Side-chain substitutions in a nanobody against a Rhizobium DUF6894 protein

Target, a DUF6894 domain-containing protein from an unclassified Rhizobium (possibly a single domain of it): MHGASMPLFFFNLRRQERHEIDHEGIAFDTLEDAREDAVNSLREIVADELRAGRSVDLTAIEIADNRGEIVAVVTIEEAVLKPLSEGAA

Starting nanobody: QVQLQESGGGLVQAGGSLRLSCAASERTISDYNVGWFRQGPGKEREFAAAISWSGVTTYYADSVKGRFTISRDNDKNTVYLQMNSLKPDDTAVYYCAARDYISAARLKRESGALYWGQGTQVTVSS

Modelled complex:
Amino acid sequence: MHGASMPLFFFNLRRQERHEIDHEGIAFDTLEDAREDAVNSLREIVADELRAGRSVDLTAIEIADNRGEIVAVVTIEEAVLKPLSEGAA
Amino acid sequence: QVQLQESGGGLVQAGGSLRLSCAASERTISDYNVGWFRQGPGKEREFAAAISWSGVTTYYADSVKGRFTISRDNDKNTVYLQMNSLKPDDTAVYYCAARDYISAARLKRESGALYWGQGTQVTVSS
Repeated sequence: MHGASMPLFFFNLRRQERHEIDHEGIAFDTLEDAREDAVNSLREIVADELRAGRSVDLTAIEIADNRGEIVAVVTIEEAVLKPLSEGAA
Repeated sequence: QVQLQESGGGLVQAGGSLRLSCAASERTISDYNVGWFRQGPGKEREFAAAISWSGVTTYYADSVKGRFTISRDNDKNTVYLQMNSLKPDDTAVYYCAARDYISAARLKRESGALYWGQGTQVTVSS
């Protein structure tokens, strides 16, 4: 029993034509912390692909727990597209 | 899969500068988010800086902001840590670390690193 261990969360990348599974995971104290990190990670990934001149086909990050259950989904629509469209209003 | 080798460590006087290098082999560094961690005498290994694979996003620990700059040169298959205004408290073994996928933000935590170099010693004398 490890009283200080934190639960693992797995960030699977949903792309238009494929699904990339996170086999390693990373520990967070809570799902809320994991979701915040996933939003930032999604934005960082999009920024890197744009900077590299690549088409962006990432559509979501699916957050799974250690049982493989999807416990949250962060979409490009909510993290990137909605803020951009609101600025254009 | 990627193998990392640090270099550029050494002895430097307080207030001085040093540039560390992290060279990749077996794989191109351009596929990896890269970070630097350090472990001072009697301390836990701690995050110092990270850079995303394209170089567009960087992160710094508060203790090094404004003094350290992480950068990458994918043509030379290398990531750099420029360390300026060095203090005795910067004395540590500096480790290069990398991870593919997800983000450089994960390298703010030791547990987010998948691949590690062997470390290079930096000693800052007063």

The site combined a helical face of the target, bearing Ser41, Glu44 and Asp48, with a hydrophobic patch formed by Phe11 and Leu13 on a strand and Ile26 and Phe28 on a loop. The nanobody's CDR2 lay against the helix, while CDR3 reached both surfaces. Numbering is sequential along each chain, with no antibody scheme applied. All structures and binding outcomes here were computational predictions, not measurements.

With Tyr59→Phe/Ala104→Lys, the modelled interaction got much weaker than that of the starting nanobody. Both original residues had hydrogen-bonded to target Glu44, Ala104 through its backbone. The variant could not be placed reliably, and the missing hydroxyl could not be separated from the long, charged lysine as a cause.

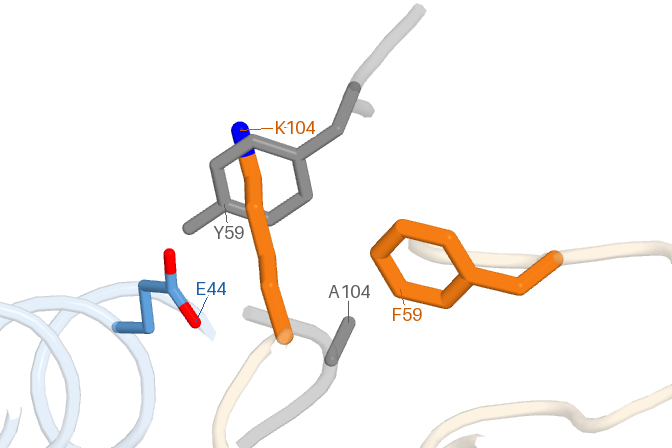
Ala104→Lys and Tyr59→Phe near target Glu44, with old side chains in gray, new ones in orange and target residues in blue. These views use one predicted model apiece and draw its polar contacts as dashes; the text goes by what most predictions agree on, which may be fewer bonds.

Thr57→Val/Ile102→Leu/Arg106→Ile scored above the start and became the working design. Val57 still lay against target Glu44, and Leu102 against target Phe11 and Leu13. Ile106 gave up arginine's salt bridge to target Asp22 but added Phe11 to its Ile26 contact, plausibly suiting that nonpolar patch. Binder Arg99 now paired with Asp22, and binder Arg109 with target Asp37. No single substitution could be credited.

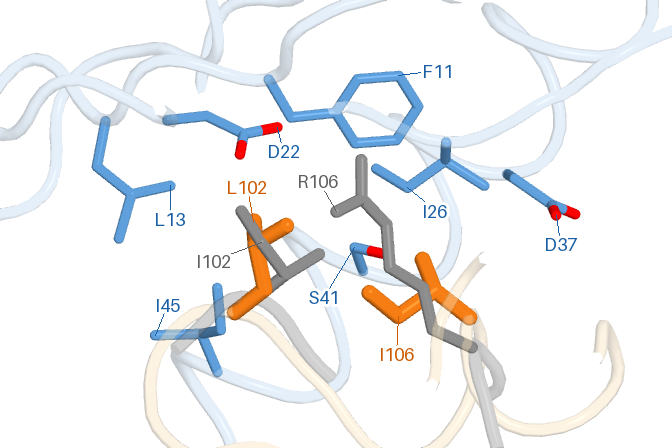
Arg106→Ile and Ile102→Leu with target Phe11, Leu13, Asp22 and Ile26.

Asn33→His, in CDR1, came out ahead in the prediction and was carried forward. Asparagine had only grazed target Glu44, and histidine grazed both Glu44 and Asp48. Meanwhile, binder Arg99 lost its new salt bridge, so the contacts offered no clear explanation for the gain.

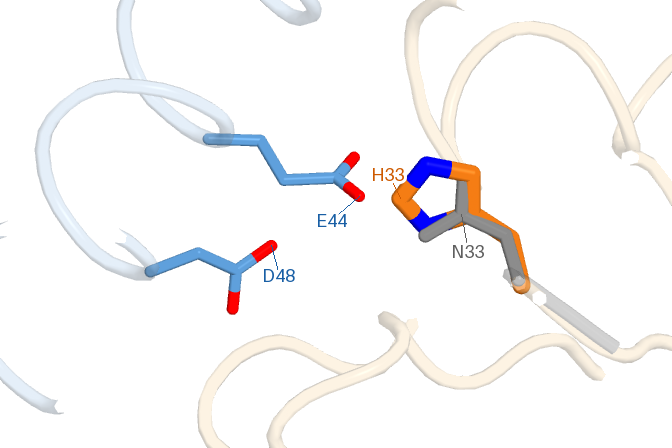
Asn33→His beside target Glu44 and Asp48.

Ser103→Asp scored far below the working design. Serine had hydrogen-bonded to target Ser41 and nestled against Glu44, whereas the variant had no dependable binding mode. A carboxylate beside Glu44 would be expected to repel it, though the extra size could also have mattered.

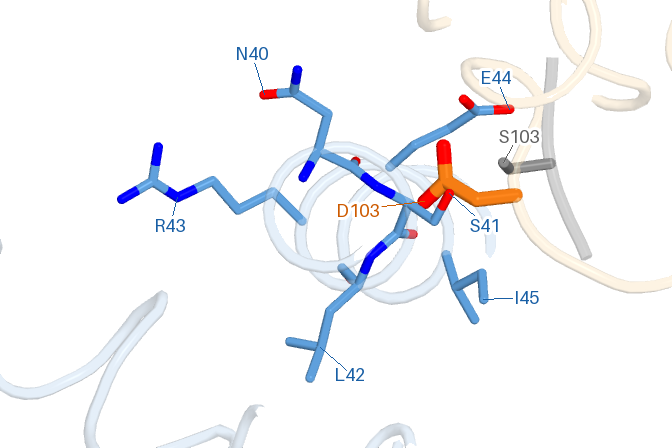
Ser103→Asp overlaid on the earlier pose, near target Ser41 and Glu44.

Ser103→Gln also made the modelled interaction much weaker, leaving its geometry uncertain. Glutamine is neutral and can hydrogen-bond, so charge could not explain both results. More likely, the space by target Ser41 suited only a short side chain.

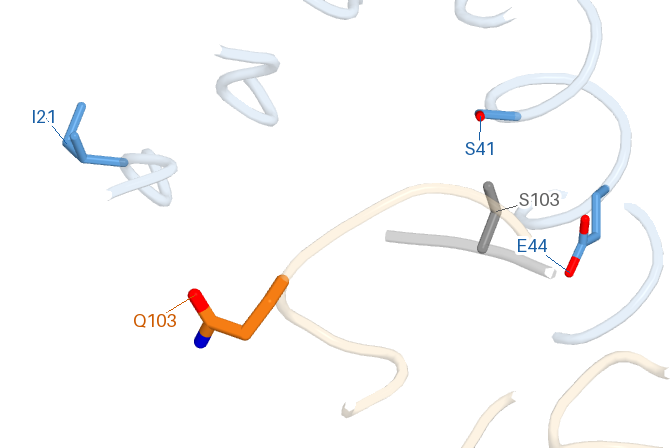
Ser103→Gln overlaid on the earlier pose, with target Ile21, Ser41 and Glu44.

Leu114→Phe left the prediction essentially unchanged and was not kept. The ring rested against target Glu24 as leucine had, finding no additional partner.

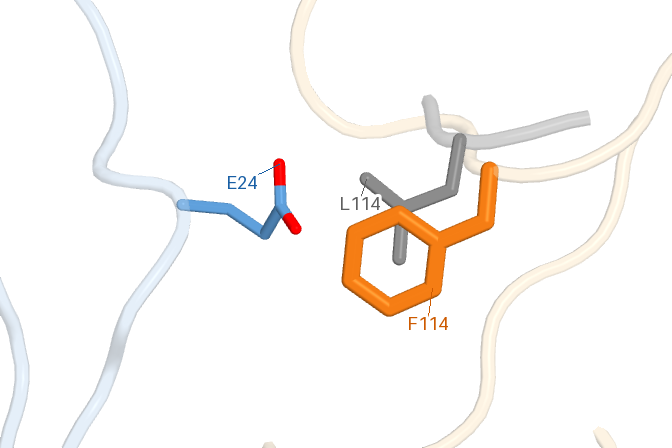
Leu114→Phe next to target Glu24.

Ser52→Leu/Tyr101→His/Ala105→Val came out far behind in the prediction, and the nanobody shifted on the target. Leu52 could not make serine's hydrogen bond to target Asp48. His101 only brushed target Leu13, where tyrosine had bonded to the backbone of Phe11, Leu13 and Glu20. Val105 lay on target Phe11 and Ile26, without alanine's backbone bond to Glu44. The new nonpolar contacts apparently did not compensate, but the cause was not isolated.

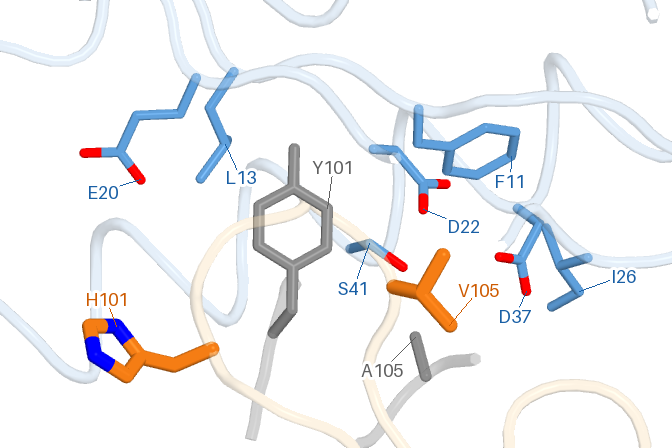
Tyr101→His and Ala105→Val with target Phe11, Leu13, Glu20 and Ile26.

With Ala105→His, the modelled interaction got stronger, and histidine joined the working design. It preserved the backbone hydrogen bond to target Glu44 and the packing against Asn40, while also reaching Asp37. The ring probably covered helix surface that a methyl group could not, outweighing some CDR2 packing lost at target Asp48.

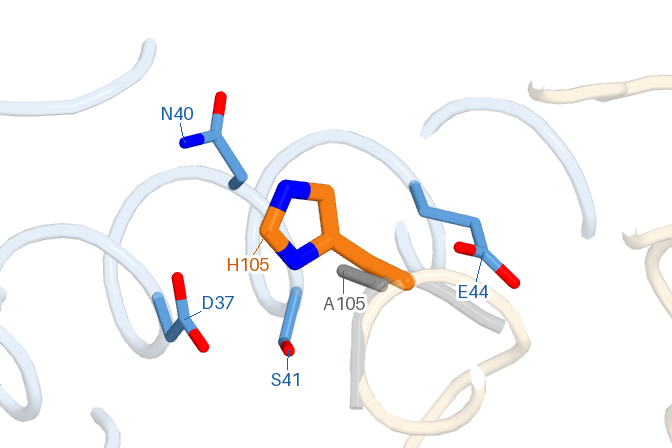
Ala105→His along target Asp37, Asn40, Ser41 and Glu44.

Arg99→Lys scored about level with the working design, so arginine stayed. It had been only marginally in contact with target Ile26, and lysine was similarly loose beside Glu24 and Ile26. Either cation seemed adequate at this edge.

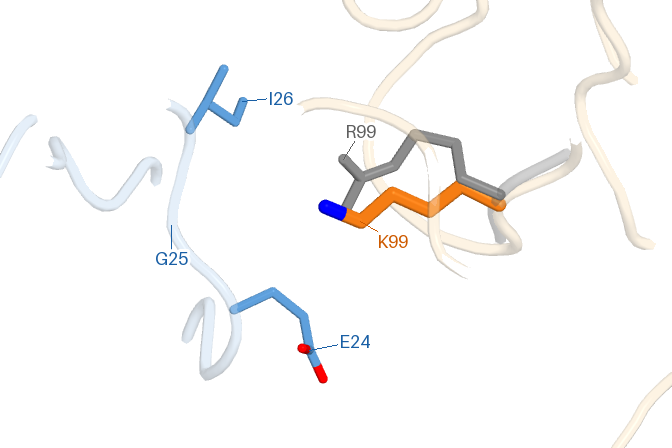
Arg99→Lys near target Glu24, Gly25 and Ile26.

Leu114→Met made no real difference to the prediction and was set aside. Methionine leaned on target Glu24 like leucine and phenylalanine, suggesting that side-chain shape mattered little here.

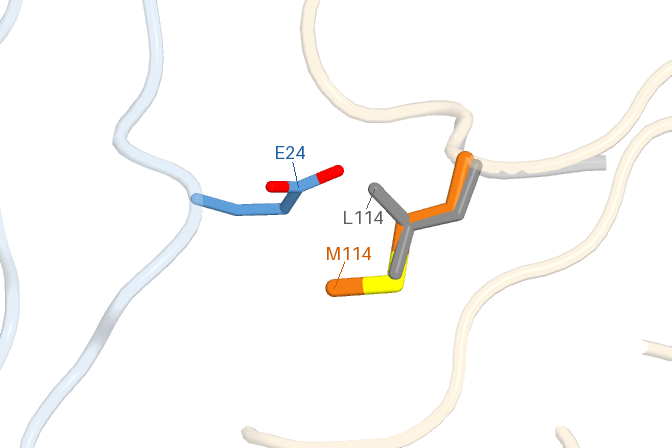
Leu114→Met next to target Glu24.

Ala104→Tyr/His105→Gly scored far below the working design. In a displaced pose, Tyr104 packed against target Phe11, Ile26 and Ile61 and hydrogen-bonded to Asp37, Ala38 and Ser41, while Gly105 made no persistent contact. The bonds from binder positions 59, 104 and 105 to target Glu44 all disappeared. Tyrosine's extensive new contacts were thus a poor guide to the whole interface, although either substitution could have caused the drop.

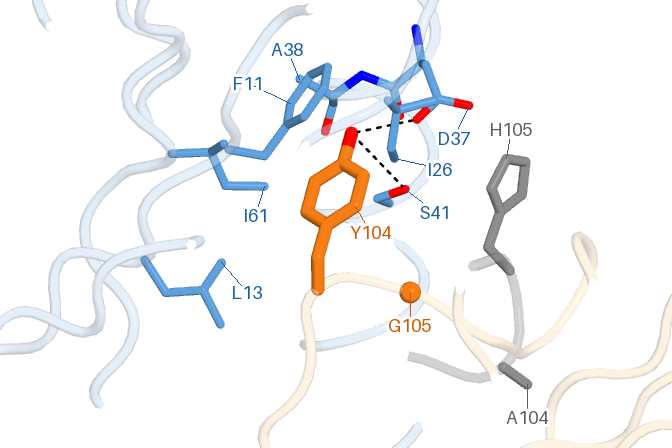
Ala104→Tyr and His105→Gly, with the old binder overlaid on the new pose, near target Phe11, Ile26, Asp37 and Ser41.

Ala104→Gly made the modelled interaction much weaker, and no trustworthy pose emerged. Alanine's bond to target Glu44 came from its backbone, which glycine shares. The methyl group may therefore have restrained the loop or filled a small space, neither of which glycine can do.

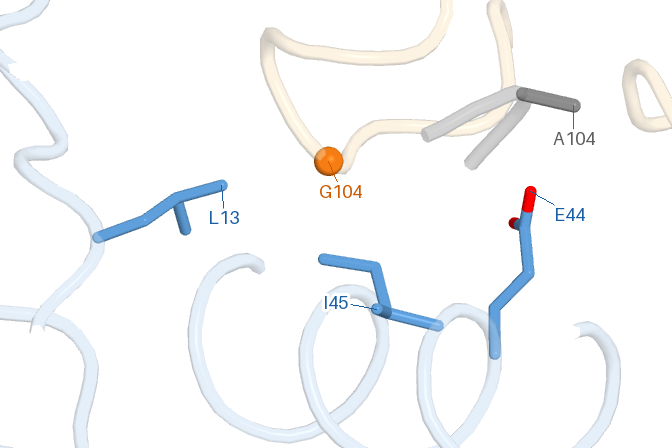
Ala104→Gly overlaid on the earlier pose, with target Leu13, Glu44 and Ile45.

Ser52→Leu/Val56→Pro/Ser103→Asn fell far behind in the prediction, with no well-defined complex. It replaced the hydroxyls that had bonded to target Asp48 and Ser41, and put a backbone-constraining proline where valine had met target Arg51. The result agreed with the other replacements of binder Ser103, though any of these substitutions might have contributed.

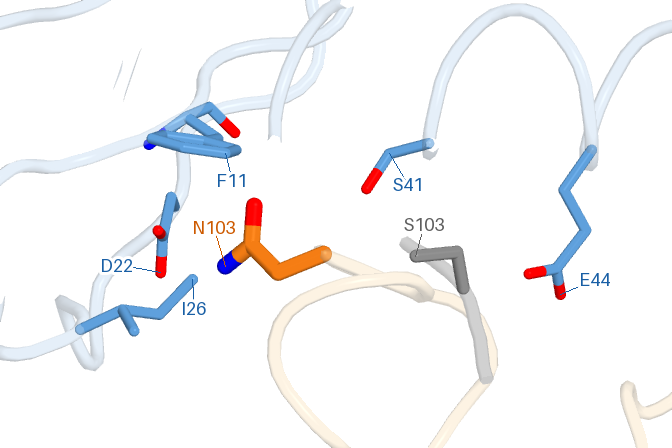
Ser103→Asn overlaid on the earlier pose, near target Ser41 and Glu44.

Leu102→Arg scored far below the working design, and its placement was unresolved. Leucine had sat against target Phe11 and Leu13, where a charged guanidinium would probably lose its surrounding water without gaining a suitable partner.

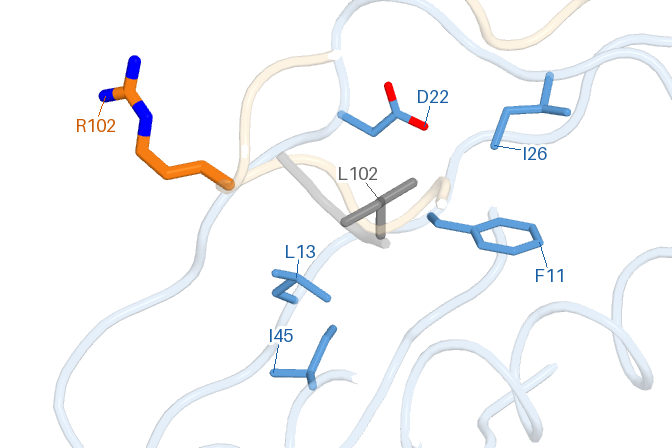
Leu102→Arg overlaid on the earlier pose, with target Phe11, Leu13, Ile26 and Ile45.

Tyr101→Arg/His105→Tyr came out ahead in the prediction and became the working design. Tyr105 kept histidine's contacts with target Asp37, Asn40 and Glu44 and added a hydrogen bond to Asn40. Arg101 merely skimmed target Glu20 and Ile21, giving up tyrosine's bonds to the target backbone, which were evidently dispensable here. Binder Ile106 also reached target Asp37, while binder Leu102 lost touch with Leu13. The contacts pointed toward Tyr105 as the source of the gain, but it was never tested alone.

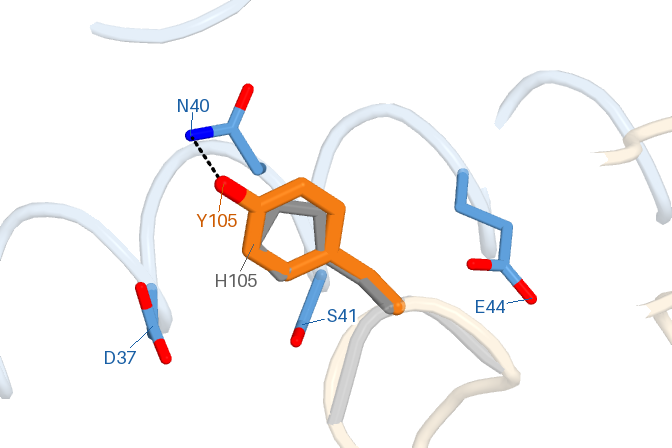
His105→Tyr along target Asp37, Asn40, Ser41 and Glu44.

Arg101→Lys scored about the same, and arginine was retained. Lysine had no lasting contact with the target, suggesting that arginine's light touch on Glu20 and Ile21 contributed little.

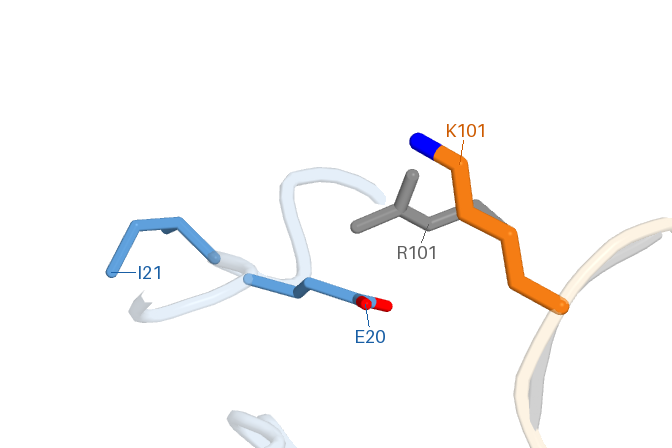
Arg101→Lys near target Glu20 and Ile21.

Tyr59→Phe on its own made the modelled interaction weaker and was not adopted. The ring still packed against target Glu44 but lost its hydrogen bond, implicating the hydroxyl. The drop was smaller than when Ala104→Lys accompanied it, hinting that lysine had added to that loss, though the backgrounds differed.

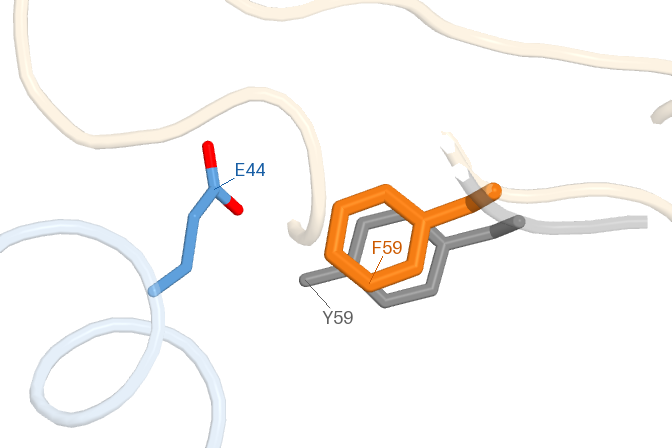
Tyr59→Phe beside target Glu44.

The best design overall carried Asn33→His/Thr57→Val/Tyr101→Arg/Ile102→Leu/Ala105→Tyr/Arg106→Ile. It scored far above the start in predicted binding, with a confidently modelled interface.

Final nanobody: QVQLQESGGGLVQAGGSLRLSCAASERTISDYHVGWFRQGPGKEREFAAAISWSGVVTYYADSVKGRFTISRDNDKNTVYLQMNSLKPDDTAVYYCAARDRLSAYILKRESGALYWGQGTQVTVSS

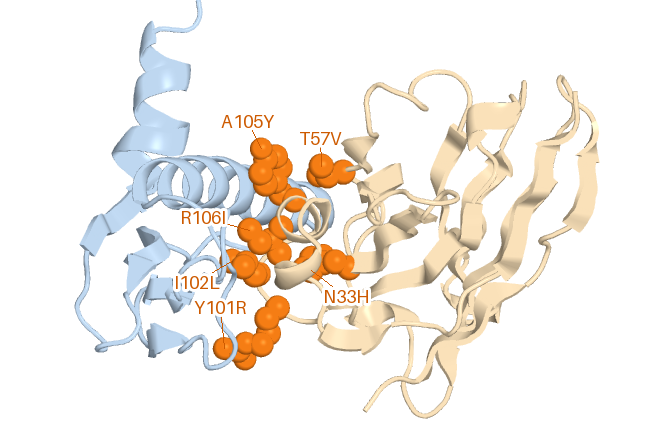
The final complex, with the target in pale blue, the binder in pale orange and side chains that differ from the start as orange spheres.

The predictions favored a binder organized around target Glu44, hydrogen-bonded by the Tyr59 hydroxyl and the backbone at binder positions 104 and 105. They favored serine at 103, facing target Ser41, alanine at 104, and a polar aromatic ring at 105 along target Asp37 and Asn40. Aliphatic side chains at binder 102 and 106 suited target Phe11 and Ile26, and histidine was preferred to asparagine at 33. Binder Ser52, Trp53 and Ser54 bonded to target Asp48, and binder Arg109 paired with Asp37, though none was tested alone. Binder positions 99, 101 and 114 tolerated conservative substitutions in the final design or its predecessors.

The predictions argued against enlarging Ser103, replacing Ala104 with glycine, putting arginine at 102 or removing the Tyr59 hydroxyl. Bulky residues at 104 and leucine at 52 also fared poorly, but only in combinations. Above all, they disfavored new packing that came at the cost of the hydrogen bonds to target Glu44.